The target is a helix-turn-helix domain-containing protein from Rhodococcus.

Target sequence: MSTSNQTELNPVNVALGKSAQSAIALTSIPFDEICAAVNLSTEAMHRRLSGRIPFLCVEVVQLANFLNMPVSDLLADSFDAAVTS

Starting binder sequence: MDEEEIEKEEIKIIKILLKKLRSRTRKLKSVVNDDAFTFIDDLERLIIALAYMYENSDDPEVREEIFRSLIDLIEFYRELIEKAEKEKKKKQ

Predicted structure:
């Protein structure tokens, strides 16, 4: 039985997770180093990358700075998702 | 000129800009959908938190990273407000 699930993934969180995943994929930095820079275990990071749990605002800033990219580049698609939701 | 004094002046200017942008954001509540407004409001709260962290950080490398993030996010915040204001004008 698959009833309407009120806890389905938030499209804003999913969009942010996809942006973060794409940014990570463009780098040669080992994933465990990226997780350490944000003070997350690899499992905790995967939960955020999938959109199951939202990134904390500080985590977004830390990730962008570690990847040497503007924070706004990570957030732009999540804003678009907020507008269309 | 003392670099500390320059940095203190820049933070004062950022705070004044944030107050002006917050006033414009509050006027958008009835213009944009709830999720877009919540996003813009949450972005402002992040910027305020970063400004607080900047003022209370003693580590110059941490302060520099925070400051770069502040400048980037303030510009992004201004752009989102301007976009929403332009959509309002198109409906008039």
């Amino acid at each position: 039985m698959s009833t309407s699930n009120q806890t389905e993934l938030n499209p804003v969180n999913v969009a942010l997770g996809k942006s973060a995943q794409s940014a990570i994929a463009l780098t040669s930095i080992p994933f465990d180093e990226i997780c350490a820079a944000v003070n997350l275990s690899t499992e905790a990071m995967h939960r955020r990358l999938s959109g199951r749990i939202p990134f904390l605002c500080v985590e977004v800033v830390q990730l962008a700075n570690f990847l040497n990219m503007p924070v706004s580049d990570l957030l732009a698609d999540s804003f678009d998702a907020a507008v269309t939701s | 000129m003392d670099e500390e004094e320059i940095e203190k002046e820049e933070i004062k200017i950022i705070k004044i800009l944030l107050k002006k942008l917050r006033s414009r954001t509050r006027k958008l509540k009835s213009v944009v959908n709830d999720d877009a407004f919540t996003f813009i409001d949450d972005l402002e709260r992040l910027i305020i938190a970063l400004a607080y962290m900047y003022e209370n950080s003693d580590d110059p490398e941490v302060r520099e990273e925070i400051f770069r993030s502040l400048i980037d996010l303030i510009e992004f915040y201004r752009e989102l407000i301007e976009k929403a204001e332009k959509e309002k004008k198109k409906k008039q």

Every structure and binding outcome here is predicted by computation, and none has been measured.

## Variant 1: F39L and L80E

In the starting binder, Phe39 on helix 2 lies against the target's Ser78, Phe79 and Ala82, while Leu80 on helix 3 also touches Phe79. With both substituted, the variant is inferior by the score, so the starting design remains the parent sequence. No reliable binding pose emerges. A smaller side chain at 39 or a charge at 80 could each spoil the nonpolar packing around target Phe79.

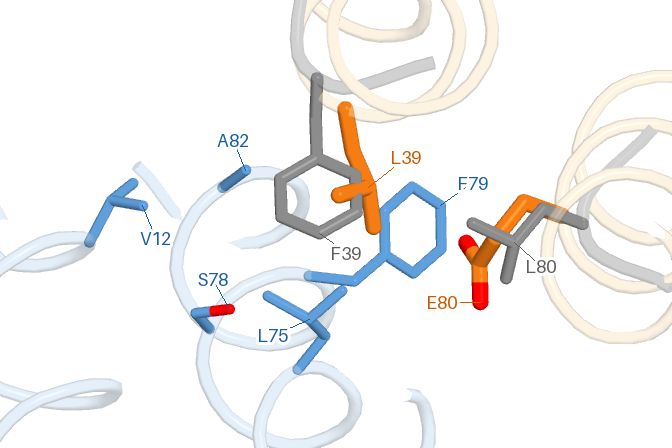
F39L and L80E overlaid on the parent's pose, with old side chains gray, new ones orange, and target Val12, Leu75, Ser78, Phe79 and Ala82 blue. Here and below, any dashes link polar atoms that lie close in one sampled model; the description keeps to bonds found in a majority of the models.

## Variant 2: A84L

The binder's Ala84, on helix 3, has no consistent contact with the target. Leucine here is superior by the score, and A84L enters the parent sequence. Leu84 reaches target Phe79, and binder Asn33 gains a hydrogen bond to the backbone of target Ala82. The longer side chain probably covers aromatic surface that alanine cannot reach.

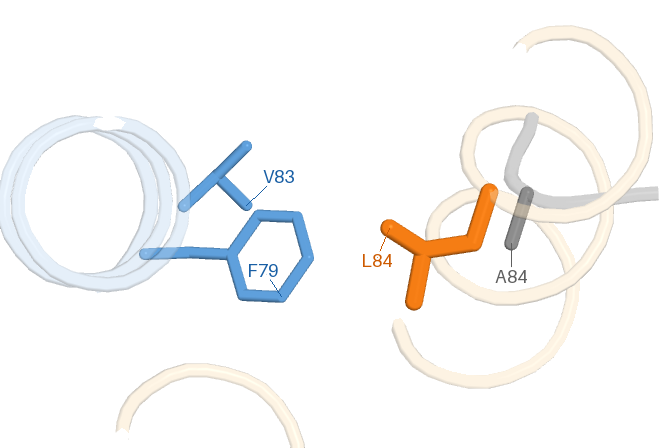
A84L with target Phe79 and Val83.

## Variant 3: F39N and S69T

Binder Phe39 now touches target Leu75, Ser78 and Phe79, and binder Ser69 hydrogen-bonds to target Asn65. By the score, this pair of substitutions is far inferior. The binder cannot be placed with confidence. Polar asparagine seems a poor replacement for a ring on a largely hydrophobic patch, although S69T may contribute.

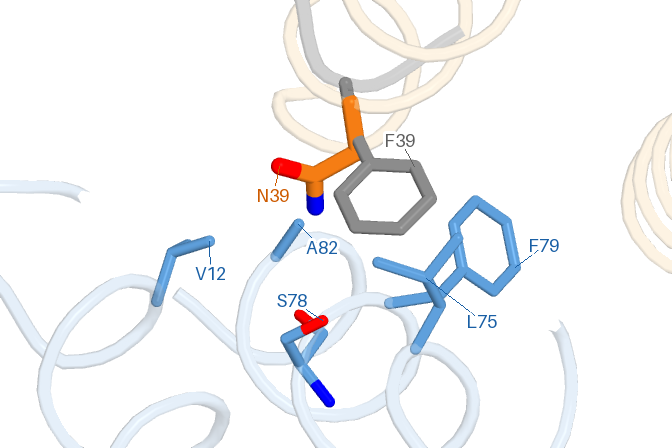
F39N overlaid on the parent's pose, with target Val12, Leu75, Ser78, Phe79 and Ala82.

## Variant 4: I66L and L80N

The binder's Ile66 makes no lasting target contact, whereas its Leu80 rests on target Phe79. The variant scores as inferior and is set aside. Its pose is uncertain. Lost hydrophobic contact at 80 is the likelier cause, though the two substitutions are not separated.

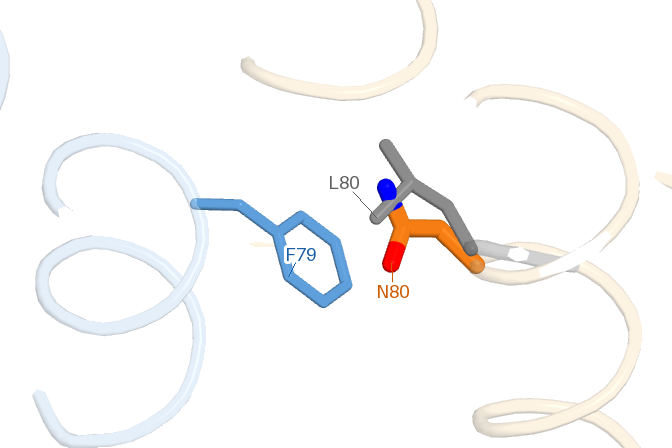
L80N with target Phe79.

## Variant 5: I40E

Ile40, on binder helix 2, also meets target Phe79. Glutamate in its place is far inferior by the score. No dependable complex is predicted, plausibly because burying a carboxylate against a nonpolar ring strips away its water without supplying a polar partner.

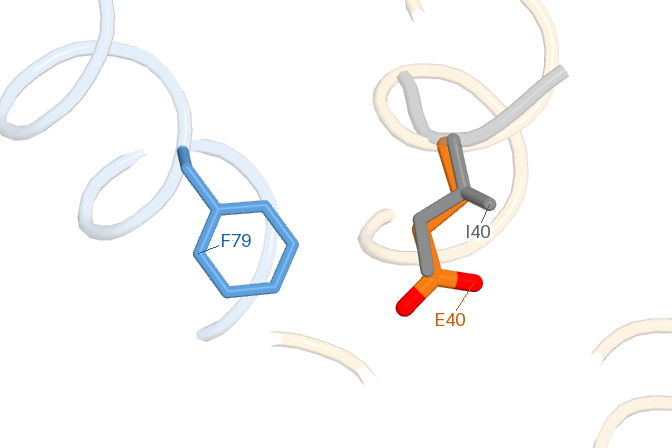
I40E with target Phe79.

## Variant 6: N33P and S69N

Asn33, in a binder loop, hydrogen-bonds to the backbone of target Ala82 and Val83, while binder Ser69 bonds to target Asn65. The score rates this variant far superior, and both substitutions are carried forward. Pro33 rests against target Val83, and Asn69 keeps the bond to Asn65. Proline may stiffen the loop, and asparagine may span the hydrogen-bonding distance more comfortably, but neither can be credited alone.

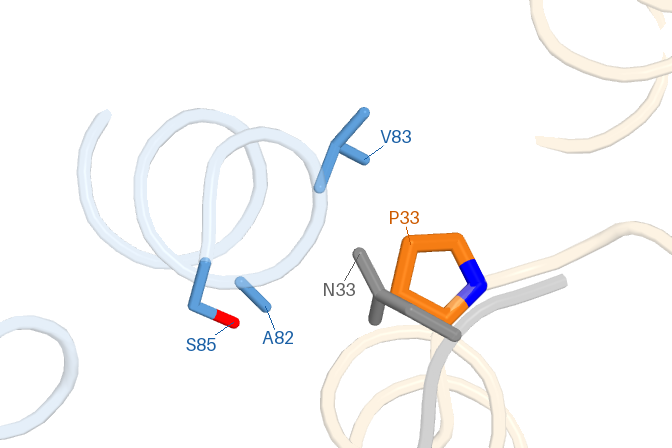
N33P with target Ala82, Val83 and Ser85.

## Variant 7: F76L

From helix 3, binder Phe76 presses against target Ser72, Leu75 and Ala76. Leucine proves far inferior to the parent sequence by the score. The prediction settles on no clear pose. Since leucine is also hydrophobic, the size and flat shape of the ring probably matter.

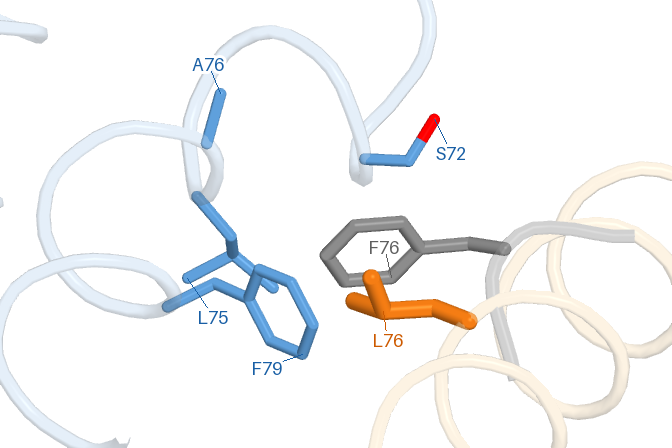
F76L with target Ser72, Leu75, Ala76 and Phe79.

## Variant 8: D35N

Binder Asp35 touches target Ala82 and hydrogen-bonds to target Ser85. Its amide counterpart is superior by the score, so D35N joins the parent sequence. Asn35 makes the same contacts, which therefore do not explain the gain. A neutral group may simply cost less to bury partially.

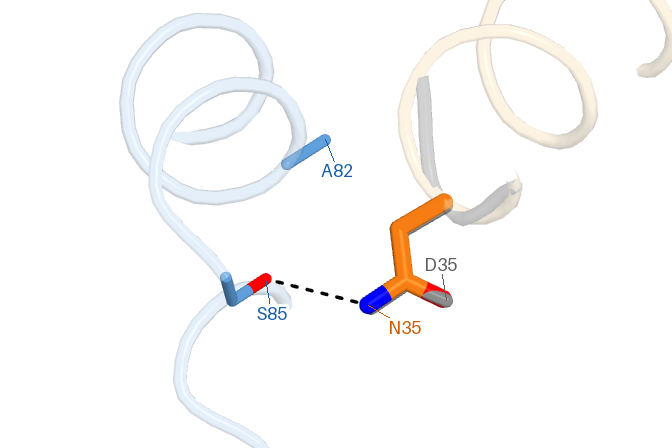
D35N with target Ala82 and Ser85.

## Variant 9: L70I

Leu70, on binder helix 3, has no regular partner on the target. The variant is about level by the score, and the parent sequence stands. Ile70 likewise stays out of the interface, presumably why this conservative substitution matters little.

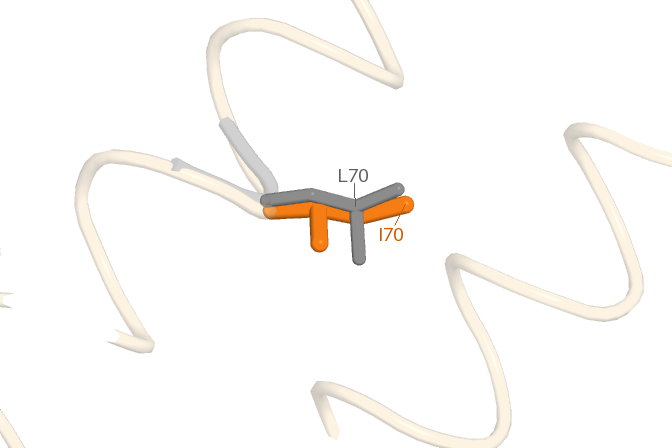
L70I, with no target residue near enough to draw.

## Variant 10: I40W

This substitution puts tryptophan where binder Ile40 meets target Phe79. The result is far inferior by the score. Trp40 still touches Phe79, and binder Glu65 gains a hydrogen bond to target Asn65. However, the binder's Ala36, Phe39 and Asp72 lose their packing against target Val83, Ala82 and Pro70, respectively. The bulky indole appears to shift the binder, so preserving one local contact can come at a cost across the interface.

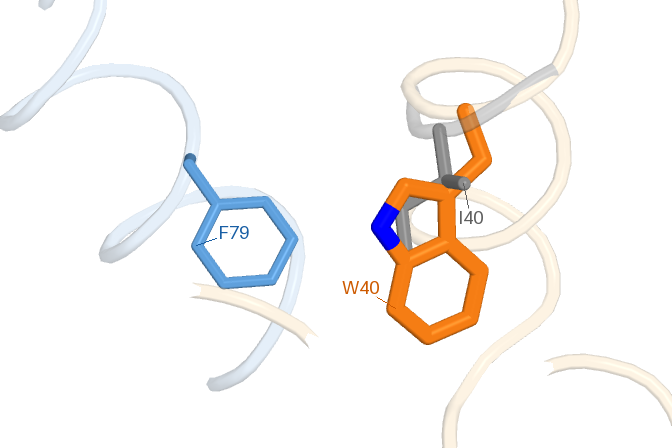
I40W with target Phe79.

## Variant 11: F39L

Binder Phe39, now spanning target Leu75, Ser78, Phe79 and Ala82, becomes leucine with no accompanying change. By the score, the variant is far inferior. It has no trustworthy pose. This isolates F39L as harmful in the current parent sequence and suggests that leucine cannot fill the space the ring occupies.

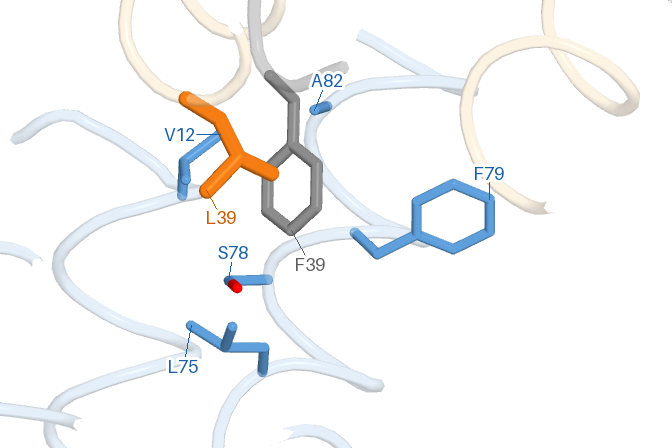
F39L with target Val12, Leu75, Ser78, Phe79 and Ala82.

## Variant 12: E87M

Glu87, late in binder helix 3, lacks a stable target contact. Methionine scores about the same and is not kept. Met87 does reach target Val83, but a flexible side chain at the rim may bury too little surface to help.

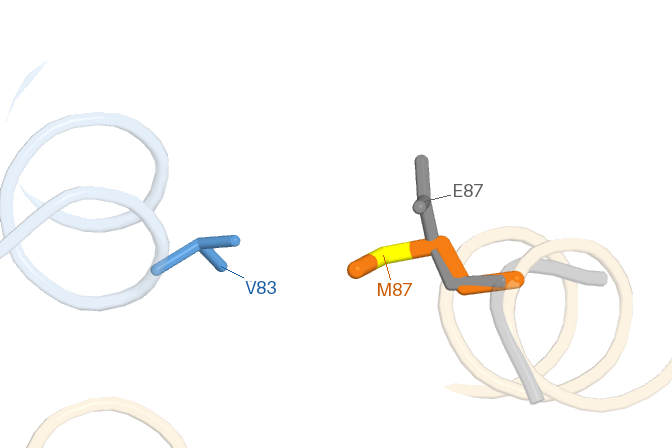
E87M with target Val83.

## Variant 13: D41M and E65T

Binder Asp41 has no persistent target contact, and binder Glu65 leans on target Asn65. The score is essentially unchanged, so the parent sequence stays. Met41 remains out of contact, Thr65 still touches Asn65, and binder Pro33 loses its contact with target Val83. Both substituted positions seem tolerant, though opposing effects could cancel.

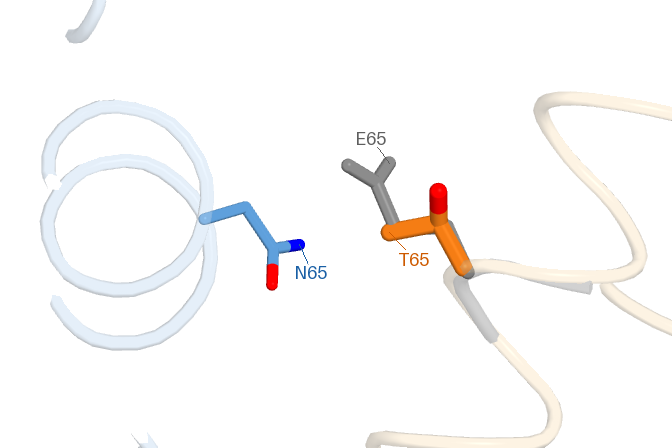
E65T with target Asn65.

## Variant 14: D72E

Binder Asp72 sits against target Pro70 and hydrogen-bonds to the backbone of target Val71 and Ser72, as well as to the Ser72 side chain. Lengthening it to glutamate gives a variant far inferior by the score. Glu72 touches Pro70 and Val71 and keeps the Val71 backbone bond, but the bonds to Ser72 disappear. Elsewhere, binder Glu65 gains a hydrogen bond to target Asn65. The charge is unchanged, so the extra methylene probably carries the carboxylate past its best position.

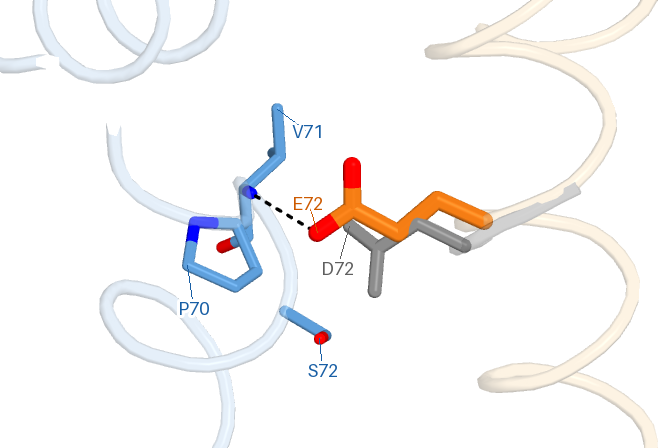
D72E with target Pro70, Val71 and Ser72.

## Variant 15: N35L and F76W

Binder Asn35 touches target Ala82 and bonds to Ser85, while binder Phe76 covers target Ser72, Leu75 and Ala76. Together the substitutions are far inferior by the score. Leu35 meets target Val12 and Ala82 but loses the hydrogen bond, and Trp76 adds target Phe79 to the old ring's contacts. Target Ala82 gains binder Ala36 as a neighbor and loses Phe39, and binder Glu65 bonds to target Asn65. The missing Ser85 bond, crowding by tryptophan, or both may be responsible.

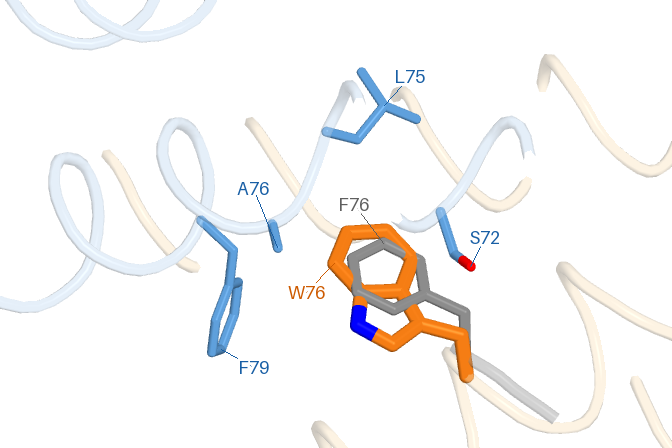
F76W with target Ser72, Leu75, Ala76 and Phe79.

## Variant 16: N69Q and L84Q

Binder Asn69 hydrogen-bonds to target Asn65, and binder Leu84 lies on target Phe79. With glutamine at both positions, the design scores as far inferior. Gln69 keeps its bond, adds others to the backbone of target Met69 and Val71, and touches Val71, while Gln84 still meets Phe79. These contacts do not explain the decline. One possibility is that placing a polar amide on Phe79 costs more than the new bonds repay.

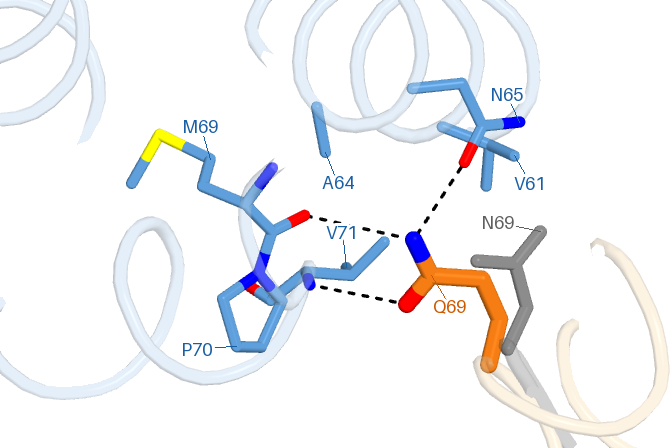
N69Q with target Val61, Ala64, Asn65, Met69, Pro70 and Val71.

## Variant 17: N35M and D72M

Methionine replaces binder Asn35, which bonds to target Ser85, and binder Asp72, which bonds to target Val71 and Ser72. The score marks the variant as far inferior. Met35 touches target Val12, Ala82 and Ser85, and Met72 touches Pro70 and Val71, but neither forms hydrogen bonds. Binder Ala36, Phe39 and Glu65 also gain interactions, which apparently cannot make up for the lost polar pairing.

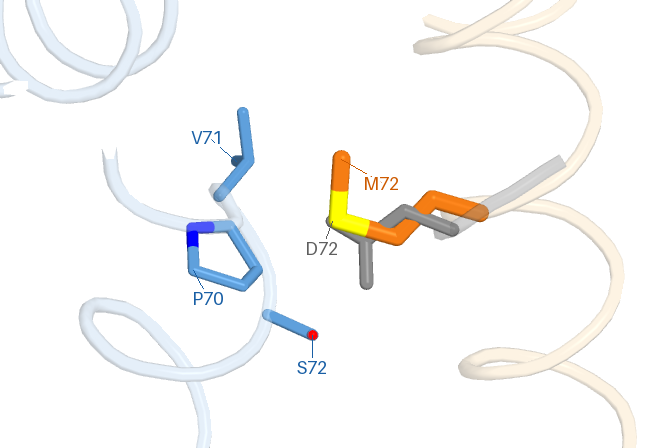
D72M with target Pro70, Val71 and Ser72.

## Variant 18: R63K

Arg63, on binder helix 3, makes no sustained contact with the target. Lysine is roughly equivalent by the score and is not adopted. It keeps the positive charge and also stays off the interface, which likely explains the lack of effect.

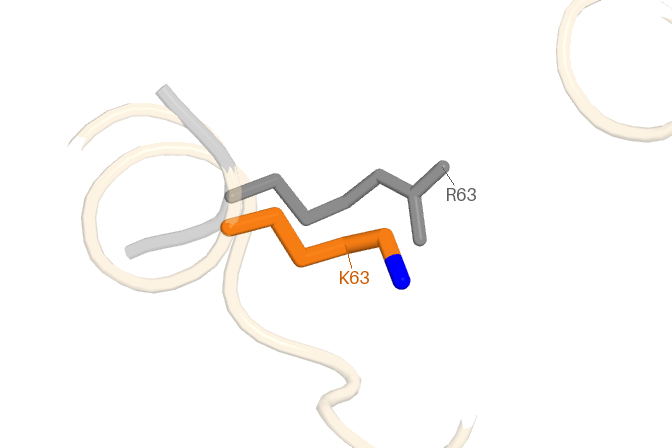
R63K, with no target residue near enough to draw.

## What the predictions favor

The best design is variant 8, which carries N33P, D35N, S69N and A84L. It is far superior to the starting design by the score, and its interface is predicted with confidence.

Final binder sequence: MDEEEIEKEEIKIIKILLKKLRSRTRKLKSVVPDNAFTFIDDLERLIIALAYMYENSDDPEVREEIFRNLIDLIEFYRELIEKLEKEKKKKQ

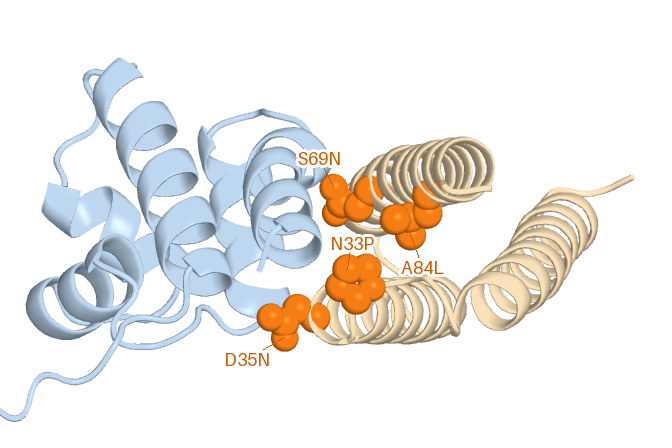
The final complex, with the target pale blue, the binder pale orange, and side chains that differ from the start as orange spheres.

The predictions favor a closely fitted hydrophobic face against the target helix that runs through Leu75, Phe79 and Val83. On the binder, this means phenylalanine at 39 and 76, and medium-sized aliphatic side chains around target Phe79: Ile40, Leu84 and, on evidence from paired substitutions only, Leu80. Binder Ala36, Leu46 and Leu73 add nonpolar contacts, although no variant tests them.

Polar residues flank this face. Binder position 72 favors aspartate, whose length appears suited to target Val71 and Ser72, and position 35 favors a neutral amide that bonds to target Ser85. Binder Pro33 against target Val83 and binder Asn69 bonded to target Asn65 are favored as a pair.

The changes to avoid are shrinking either phenylalanine, putting a negative charge or a bulky ring at 40, and lengthening Asp72. Paired substitutions also argue, less directly, against tryptophan at 76, polar residues at 80 or 84, and hydrophobic ones at 35 or 72. The substitutions tried at 41, 63, 65, 70 and 87 make little difference, and extra contacts alone do not ensure stronger predicted binding.